A glutamate on one of the target's helices sits where two kinds of surface meet, with more acidic residues on one side of it and a patch of hydrophobic side chains on the other. The target is a HigA family addiction module antitoxin from Pseudomonas, possibly one domain of it, and the binder is a 125-residue nanobody. Nothing here is measured by experiment: the structures and the effects on binding are all computational predictions.

Target sequence: MSRIGMRPIHPGEILSEEFLKPLGMTTEALARSLNETEAEIGDVVSQQAGVSAGLAKKLSIQLNTTPEFWLNLQSSFDLRTAQIERG

Starting nanobody: DVQLVESGGGLVQPGGSLRLSCAASGRTSSILAMGWFRQAPGKAREFVVAINDEGSTKDAVSLEGRFTISRDNAKNTVYLQINSLRPEDTAVYYCASAFTGLIAALPSRENYFYWGQGTLVTVSS

Co-folded model of the target and the binder:
């Protein structure tokens, strides 16, 4: 538990901490810009839902990343979570 | 936010060695990998080597193992050891951090979100 980066990191944490907070953007504002419901974006930010391929594309356009950025975050989380569940 | 600060660049002779440092500060608990890239004059920025949160490394095959990354988690610092320096190693060396630890993703610069300012390494005859 003492090593930085050993925990599974959900894409919603990255969205909230590294994009929304620094930009001063609410989940409602992001949802509007993506043509998504606030509930769907809120579920990702609260880490109750993952980032789908469709959402990854929308996020990449709005936040100036690649879709692979979000998909790789999701894959890292899924792999780490599966390792913890087996171990 | 994360800040990355490189240091250790300078002028060295061919055949020499150099160790670069990259100190991370800010929200470092989100970092799952750190890597080194370099950009020679007139060339694109290229991948050198990276290390993930489990200590696994990935290096560019073309660099023939002369570049070694290590990490000091207590200091949130990674190091790049460069051995057997050649004039073609002259470049600005950049540290970068990624939110993914997937080894296959580490050579691709688009997976790195925060970047340092770079440190110049000059290898002169």
């Amino acid at each position: 538990m003492s090593r930085i980066g050993m925990r599974p990191i959900h894409p919603g944490e990255i969205l909230s901490e590294e994009f929304l907070k620094p930009l001063g953007m609410t989940t409602e504002a992001l949802a509007r810009s993506l043509n998504e419901t606030e509930a769907e974006i809120g579920d990702v930010v609260s880490q109750q839902a993952g980032v789908s391929a469709g959402l990854a594309k929308k996020l990449s356009i709005q936040l100036n990343t690649t879709p692979e950025f979000w998909l790789n975050l999701q894959s890292s989380f899924d792999l780490r979570t599966a390792q913890i569940e087996r171990g | 936010d994360v800040q990355l600060v490189e240091s250790g660049g300078g002028l060295v002779q061919p055949g020499g060695s150099l160790r670069l440092s990259c100190a991370a500060s800010g929200r470092t608990s989100s970092i799952l990998a750190m890597g080194w890239f370099r950009q020679a004059p007139g060339k694109a920025r290229e991948f050198v080597v990276a290390i993930n949160d489990e200590g696994s490394t990935k290096d560019a095959v073309s660099l023939e193992g002369r570049f070694t990354i290590s990490r000091d988690n207590a200091k949130n610092t990674v190091y790049l050891q460069i051995n057997s320096l050649r004039p073609e190693d002259t470049a600005v060396y950049y540290c970068a951090s990624a939110f993914t630890g997937l080894i296959a993703a580490l050579p691709s610069r688009e997976n790195y979100f925060y970047w340092g300012q770079g440190t110049l390494v000059t290898v002169s005859s």

Numbering runs sequentially along each chain, without an antibody scheme. The glutamate is target E18, and the starting nanobody meets it with R27 from CDR1 and with F99 and Y114 from CDR3. CDR3 also lies against the target helix bearing F69, N72, L73 and S76, while D53 and E54 of CDR2 pair with target R80. Each mutant is made from the reference, the best design so far, and compared with it.

The first mutant is F99I, in CDR3, which is predicted to hurt binding severely. F99 rests against target I14, E18, F69 and L73. With isoleucine there is no reliable pose, so we cannot describe new contacts. A short, branched side chain probably cannot fill the space that the flat ring occupies.

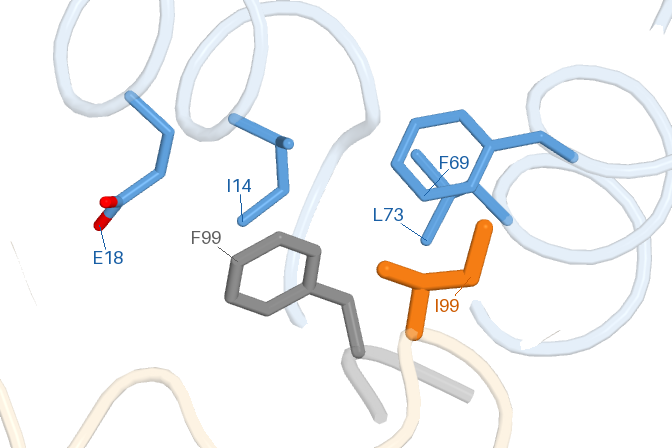
F99I laid onto the earlier design's pose near target I14, E18, F69 and L73, with the old side chain gray, the new one orange and target residues blue. In every panel, a dashed line is a polar contact in that particular model; the text follows the consensus of the predictions, so the two can differ.

With T100F introduced next door, the predicted affinity rises. Threonine packs only against target N72, whereas phenylalanine also reaches L73 and S76. The larger nonpolar side chain plausibly buries more of this helix face. T100F is carried forward in the new reference.

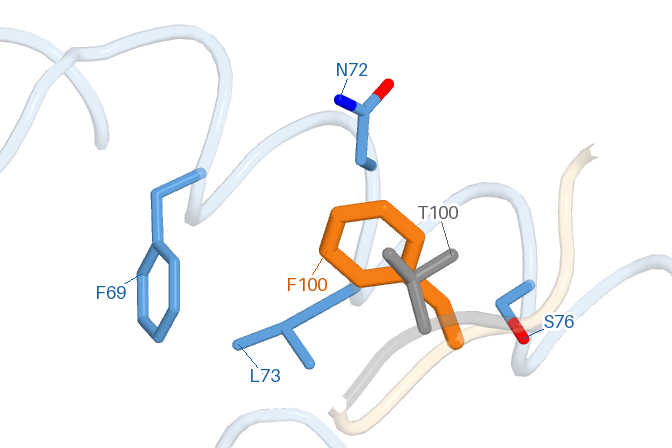
T100F with target F69, N72, L73 and S76.

Now consider G101A, also in CDR3. Modelled binding is essentially unaffected. The glycine only grazes target S76, and with alanine the backbone forms a hydrogen bond to it. Such a bond need not be a net gain, since both partners could otherwise bond to water. We keep glycine.

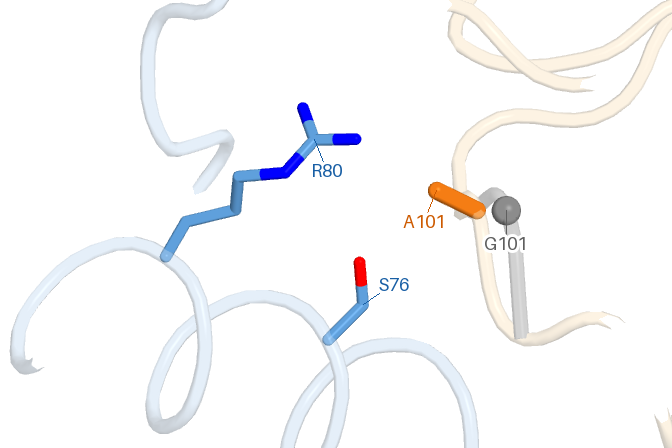
G101A with target S76 and R80.

One step further along the loop, L102S impairs predicted binding. Leucine lies against target N72 and S76, while serine makes no lasting contact. Even polar residues offer surface to pack against, and serine appears too short to cover it.

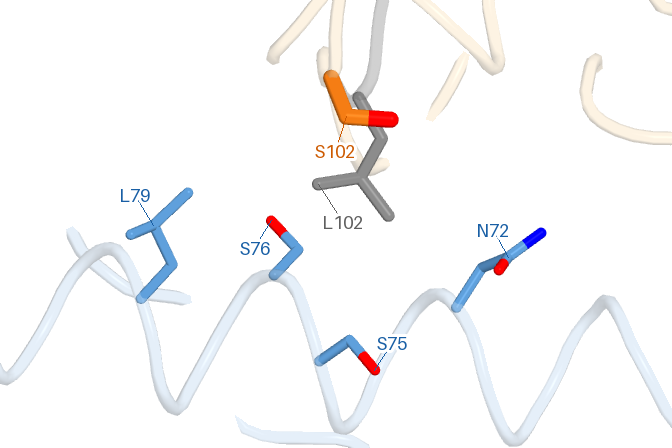
L102S with target N72, S75, S76 and L79.

Returning to position 100, we evaluate F100L, which is computed to hurt binding. Leucine keeps the contacts with target N72 and L73 but loses S76. Elsewhere, binder F99 loses target L73, although binder E54 gains target M6 and binder L102 gains target S75. Taken with the threonine result, this suggests that the breadth of the ring matters as well as its hydrophobicity.

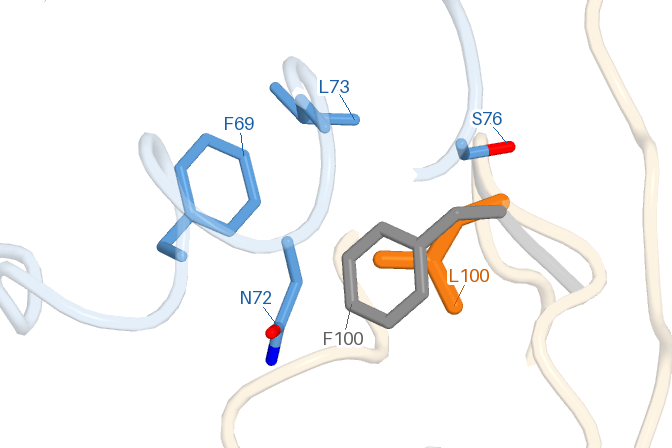
F100L with target F69, N72, L73 and S76.

With N111D in CDR3, the expected affinity falls. Both asparagine and aspartate hydrogen-bond to target N72, but in the mutant, binder L32 and D53 lose their packing on target G5, and binder E110 loses target T66. The cause may be that shift, or the cost of placing a charge at the interface beside the binder's own E110.

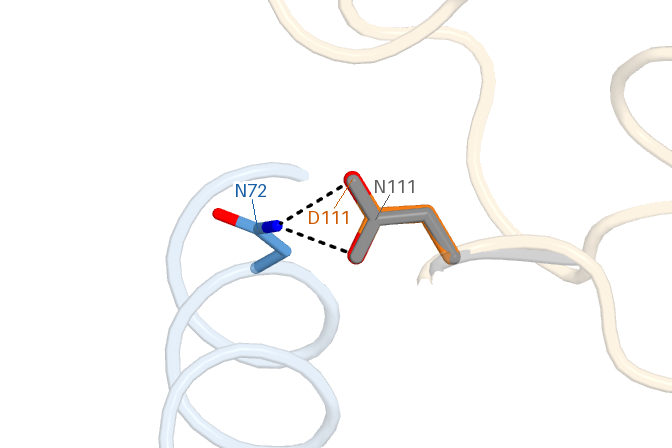
N111D with target N72.

Next is F113I, near the end of CDR3, and predicted binding is enhanced by it. Phenylalanine touches target E18, F19 and F69, and isoleucine retains F19 and F69. Binder R27 also gains a salt bridge to target E17, while binder F99 loses target L73. A smaller side chain may let the neighbouring loops settle better, though the contacts do not establish this. F113I joins T100F in the reference.

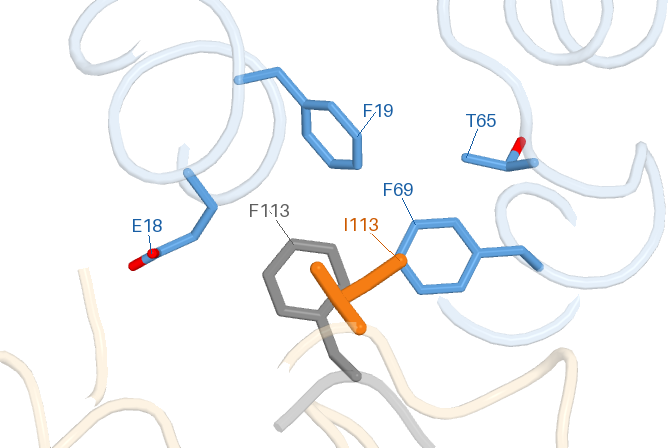
F113I with target E18, F19, T65 and F69.

In CDR1, R27N impairs binding in the model. Arginine forms salt bridges with target E13, E17 and E18, and asparagine manages only a hydrogen bond to E18. The substitution does remove a positive charge from the vicinity of target R7, but attraction to the glutamates seems to count for more than that repulsion.

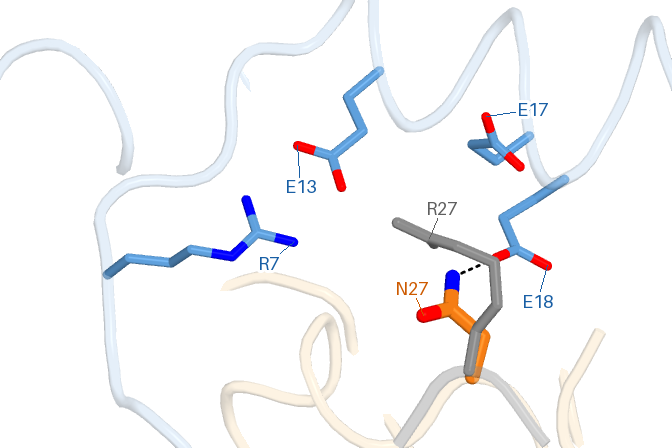
R27N with target R7, E13, E17 and E18.

We test S29E in the same loop, and it neither helps nor hurts predicted binding appreciably. Serine brushes target R7 and I9. Glutamate brushes these and M6 without forming a salt bridge to R7, and binder R27 loses its bridge to target E17. An opposite charge nearby does not guarantee an ion pair, and serine stays.

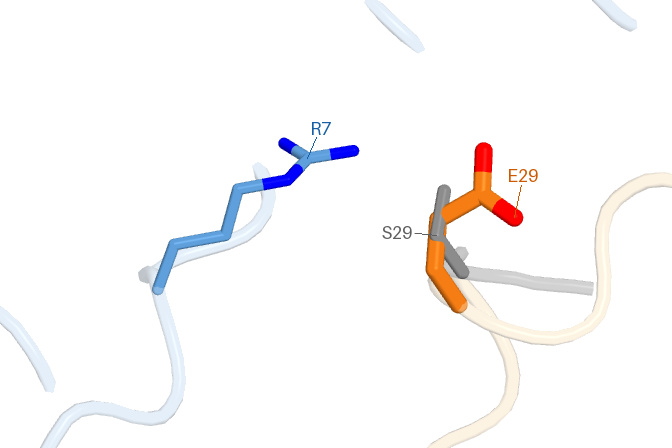
S29E with target R7.

With L102H in CDR3, the computed affinity falls sharply. Histidine keeps leucine's packing on target N72 and S76, adds packing and a hydrogen bond at S75, and bonds to the backbone of N72 and S76. These richer contacts do not explain the loss. Burying a polar ring may cost more than its bonds repay, and both histidine and serine are consistent with a preference for a nonpolar side chain here.

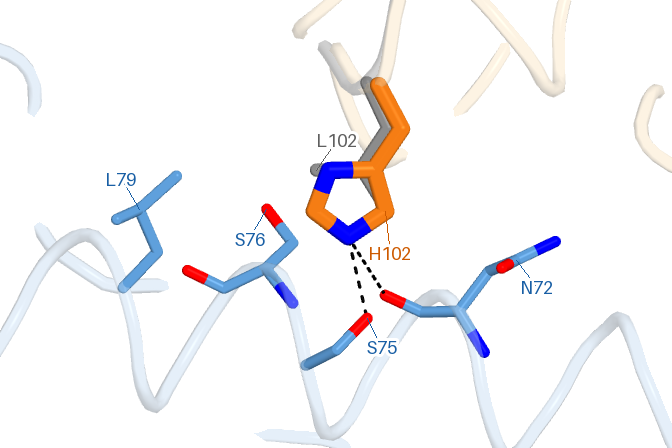
L102H with target N72, S75, S76 and L79.

Here we examine I113T, which leaves modelled binding about the same. Isoleucine packs on target F19 and F69, whereas threonine only skims F69, which binder F100 now contacts. Since both smaller residues serve well, the earlier gain probably owes more to removing the bulky ring than to isoleucine's own packing. The reference keeps isoleucine.

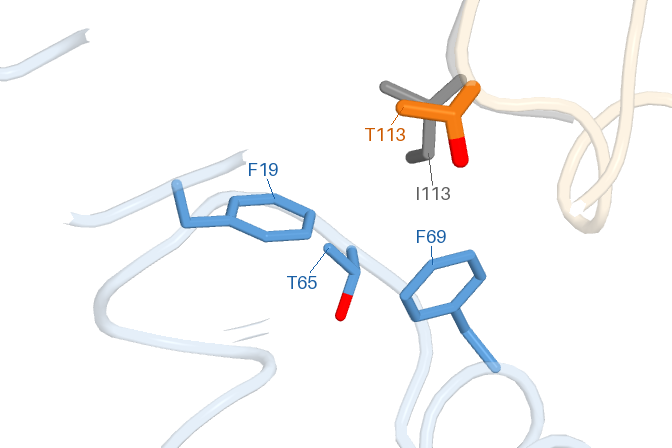
I113T with target F19, T65 and F69.

When introduced into CDR1, S30R improves predicted binding. Serine makes only glancing contact with target R7, I9, E13 and E18. Arginine packs along I9, E13, I14 and E17 and forms salt bridges with E13, E17 and E18. Its long aliphatic stem and charged tip suit a surface where hydrophobic residues adjoin acidic ones.

Binder R27 gives up its bridge to target E13 and its packing on E17, and R30 takes its place close to the like charge of target R7. The reference is now S30R/T100F/F113I.

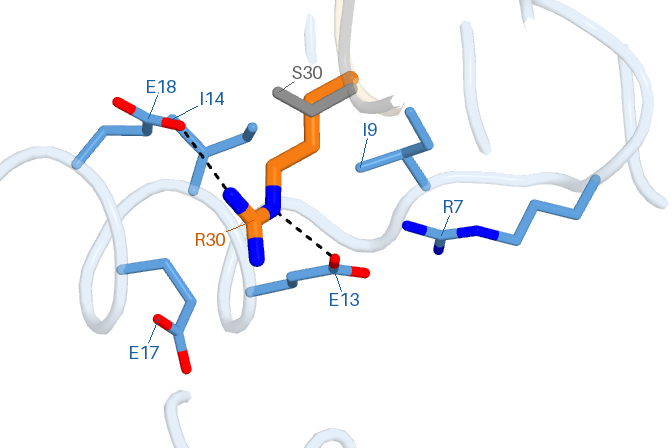
S30R with target R7, I9, E13, I14, E17 and E18.

The neighbouring substitution I31L is predicted to make no real difference. Isoleucine lightly touches target I4 and G5, and leucine has no persistent contact. There seems to be little at stake in this side chain, and isoleucine remains.

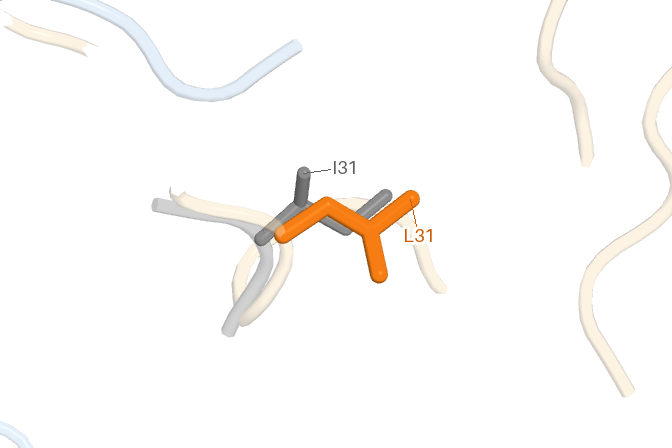
I31L, with no target residue close enough to be drawn.

With F99P in CDR3, the expected affinity drops. Phenylalanine in this reference packs on target I14, E18 and F69, while proline touches I14, F69 and L73. CDR1 adjusts too: S29 hydrogen-bonds to target R7, I31 packs on target I4 and forms a backbone hydrogen bond with target G5, and R30 loses target I14. The gains apparently cannot replace the aromatic ring, and proline may also constrain the loop.

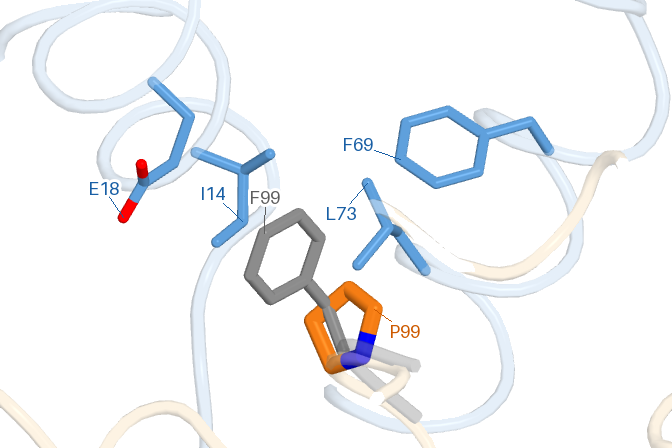
F99P with target I14, E18, F69 and L73.

Now take F99Y. Predicted binding is greatly diminished by it. Tyrosine preserves the packing on target I14, E18 and F69 and adds a hydrogen bond to E18, while binder Y114 loses its packing on that glutamate. So small a change in contacts hardly accounts for the effect, but the hydroxyl may be awkward to accommodate in a snug, largely nonpolar space. Phenylalanine outperforms isoleucine, proline and tyrosine here.

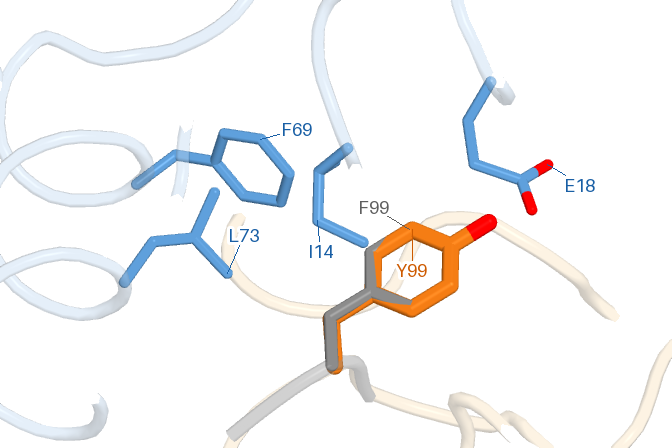
F99Y with target I14, E18, F69 and L73.

In the middle of CDR3, A105V has no clear effect on computed binding. Alanine just reaches target N72, valine packs against it, and binder F100 gains contact with target F69. There seems to be room for a little more bulk but no reward for it, so we retain alanine.

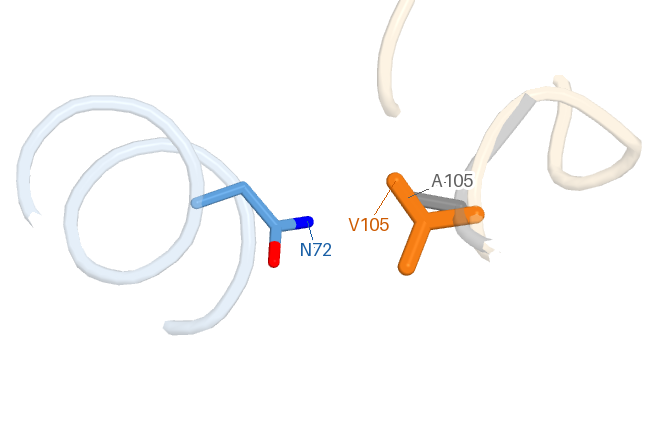
A105V with target N72.

We evaluate I103V in the same loop, and it is predicted to hurt binding. Neither residue holds a contact with the target, so the interface offers no direct explanation. Isoleucine may help support the shape of CDR3 from within the nanobody.

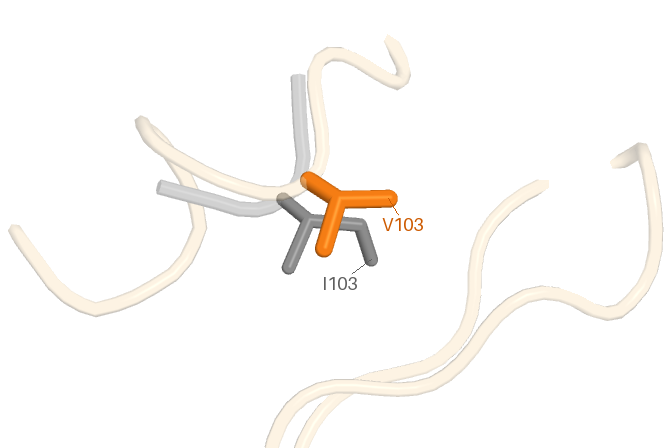
I103V, with no target residue close enough to be drawn.

With A105Y introduced, the modelled affinity falls steeply. Where alanine grazes target N72, tyrosine packs on N72 and S75. Binder L102 trades target N72 for L79, binder D53 gains target M6 but loses its salt bridge to R80, and binder R30 loses target I14. Since valine is tolerated, the likely problem is a ring large enough to displace its neighbours and shift the pose.

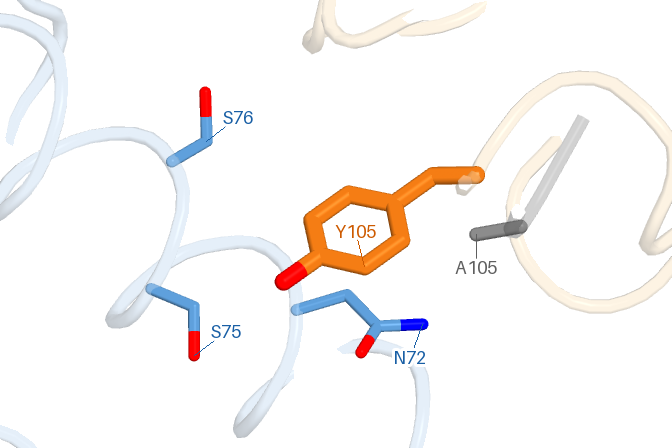
A105Y with target N72, S75 and S76.

The best design overall is S30R/T100F/F113I. It is predicted to bind far better than the starting nanobody, and its interface is modelled with confidence.

Final nanobody: DVQLVESGGGLVQPGGSLRLSCAASGRTSRILAMGWFRQAPGKAREFVVAINDEGSTKDAVSLEGRFTISRDNAKNTVYLQINSLRPEDTAVYYCASAFFGLIAALPSRENYIYWGQGTLVTVSS

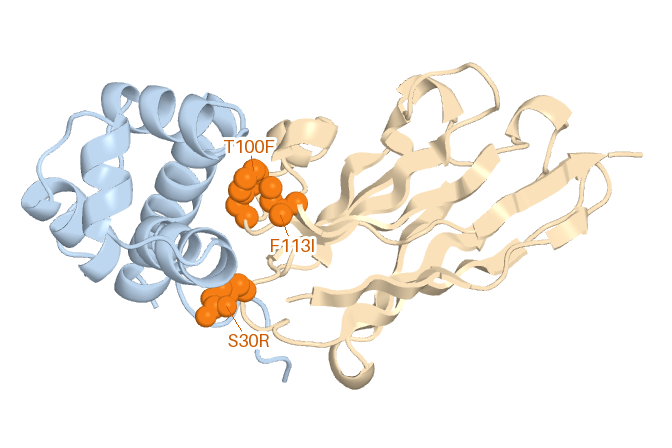
The final complex, with the target pale blue, the binder pale orange and the side chains that differ from the start shown as orange spheres.

What does this target want from a binder? The predictions favor positive charge facing its E13, E17 and E18, supplied by arginines at binder positions 27 and 30. They favor phenylalanine at 99 against target I14, E18 and F69, another phenylalanine at 100 over target N72 and L73, and leucine at 102 across target N72 and S76. Position 113, beside target F69, does better with a modest side chain than with phenylalanine. Around this core, binder Y114 hydrogen-bonds to target E18 and binder D53 and E54 pair with target R80, though these positions are untested.

The predictions argue against polar side chains at binder position 102, a hydroxyl or loss of the ring at 99, aspartate in place of asparagine at 111, a large ring at 105, and trimming I103. They favor well-fitted nonpolar packing beside complementary charge, and an extra hydrogen bond alone is no reason to expect tighter binding.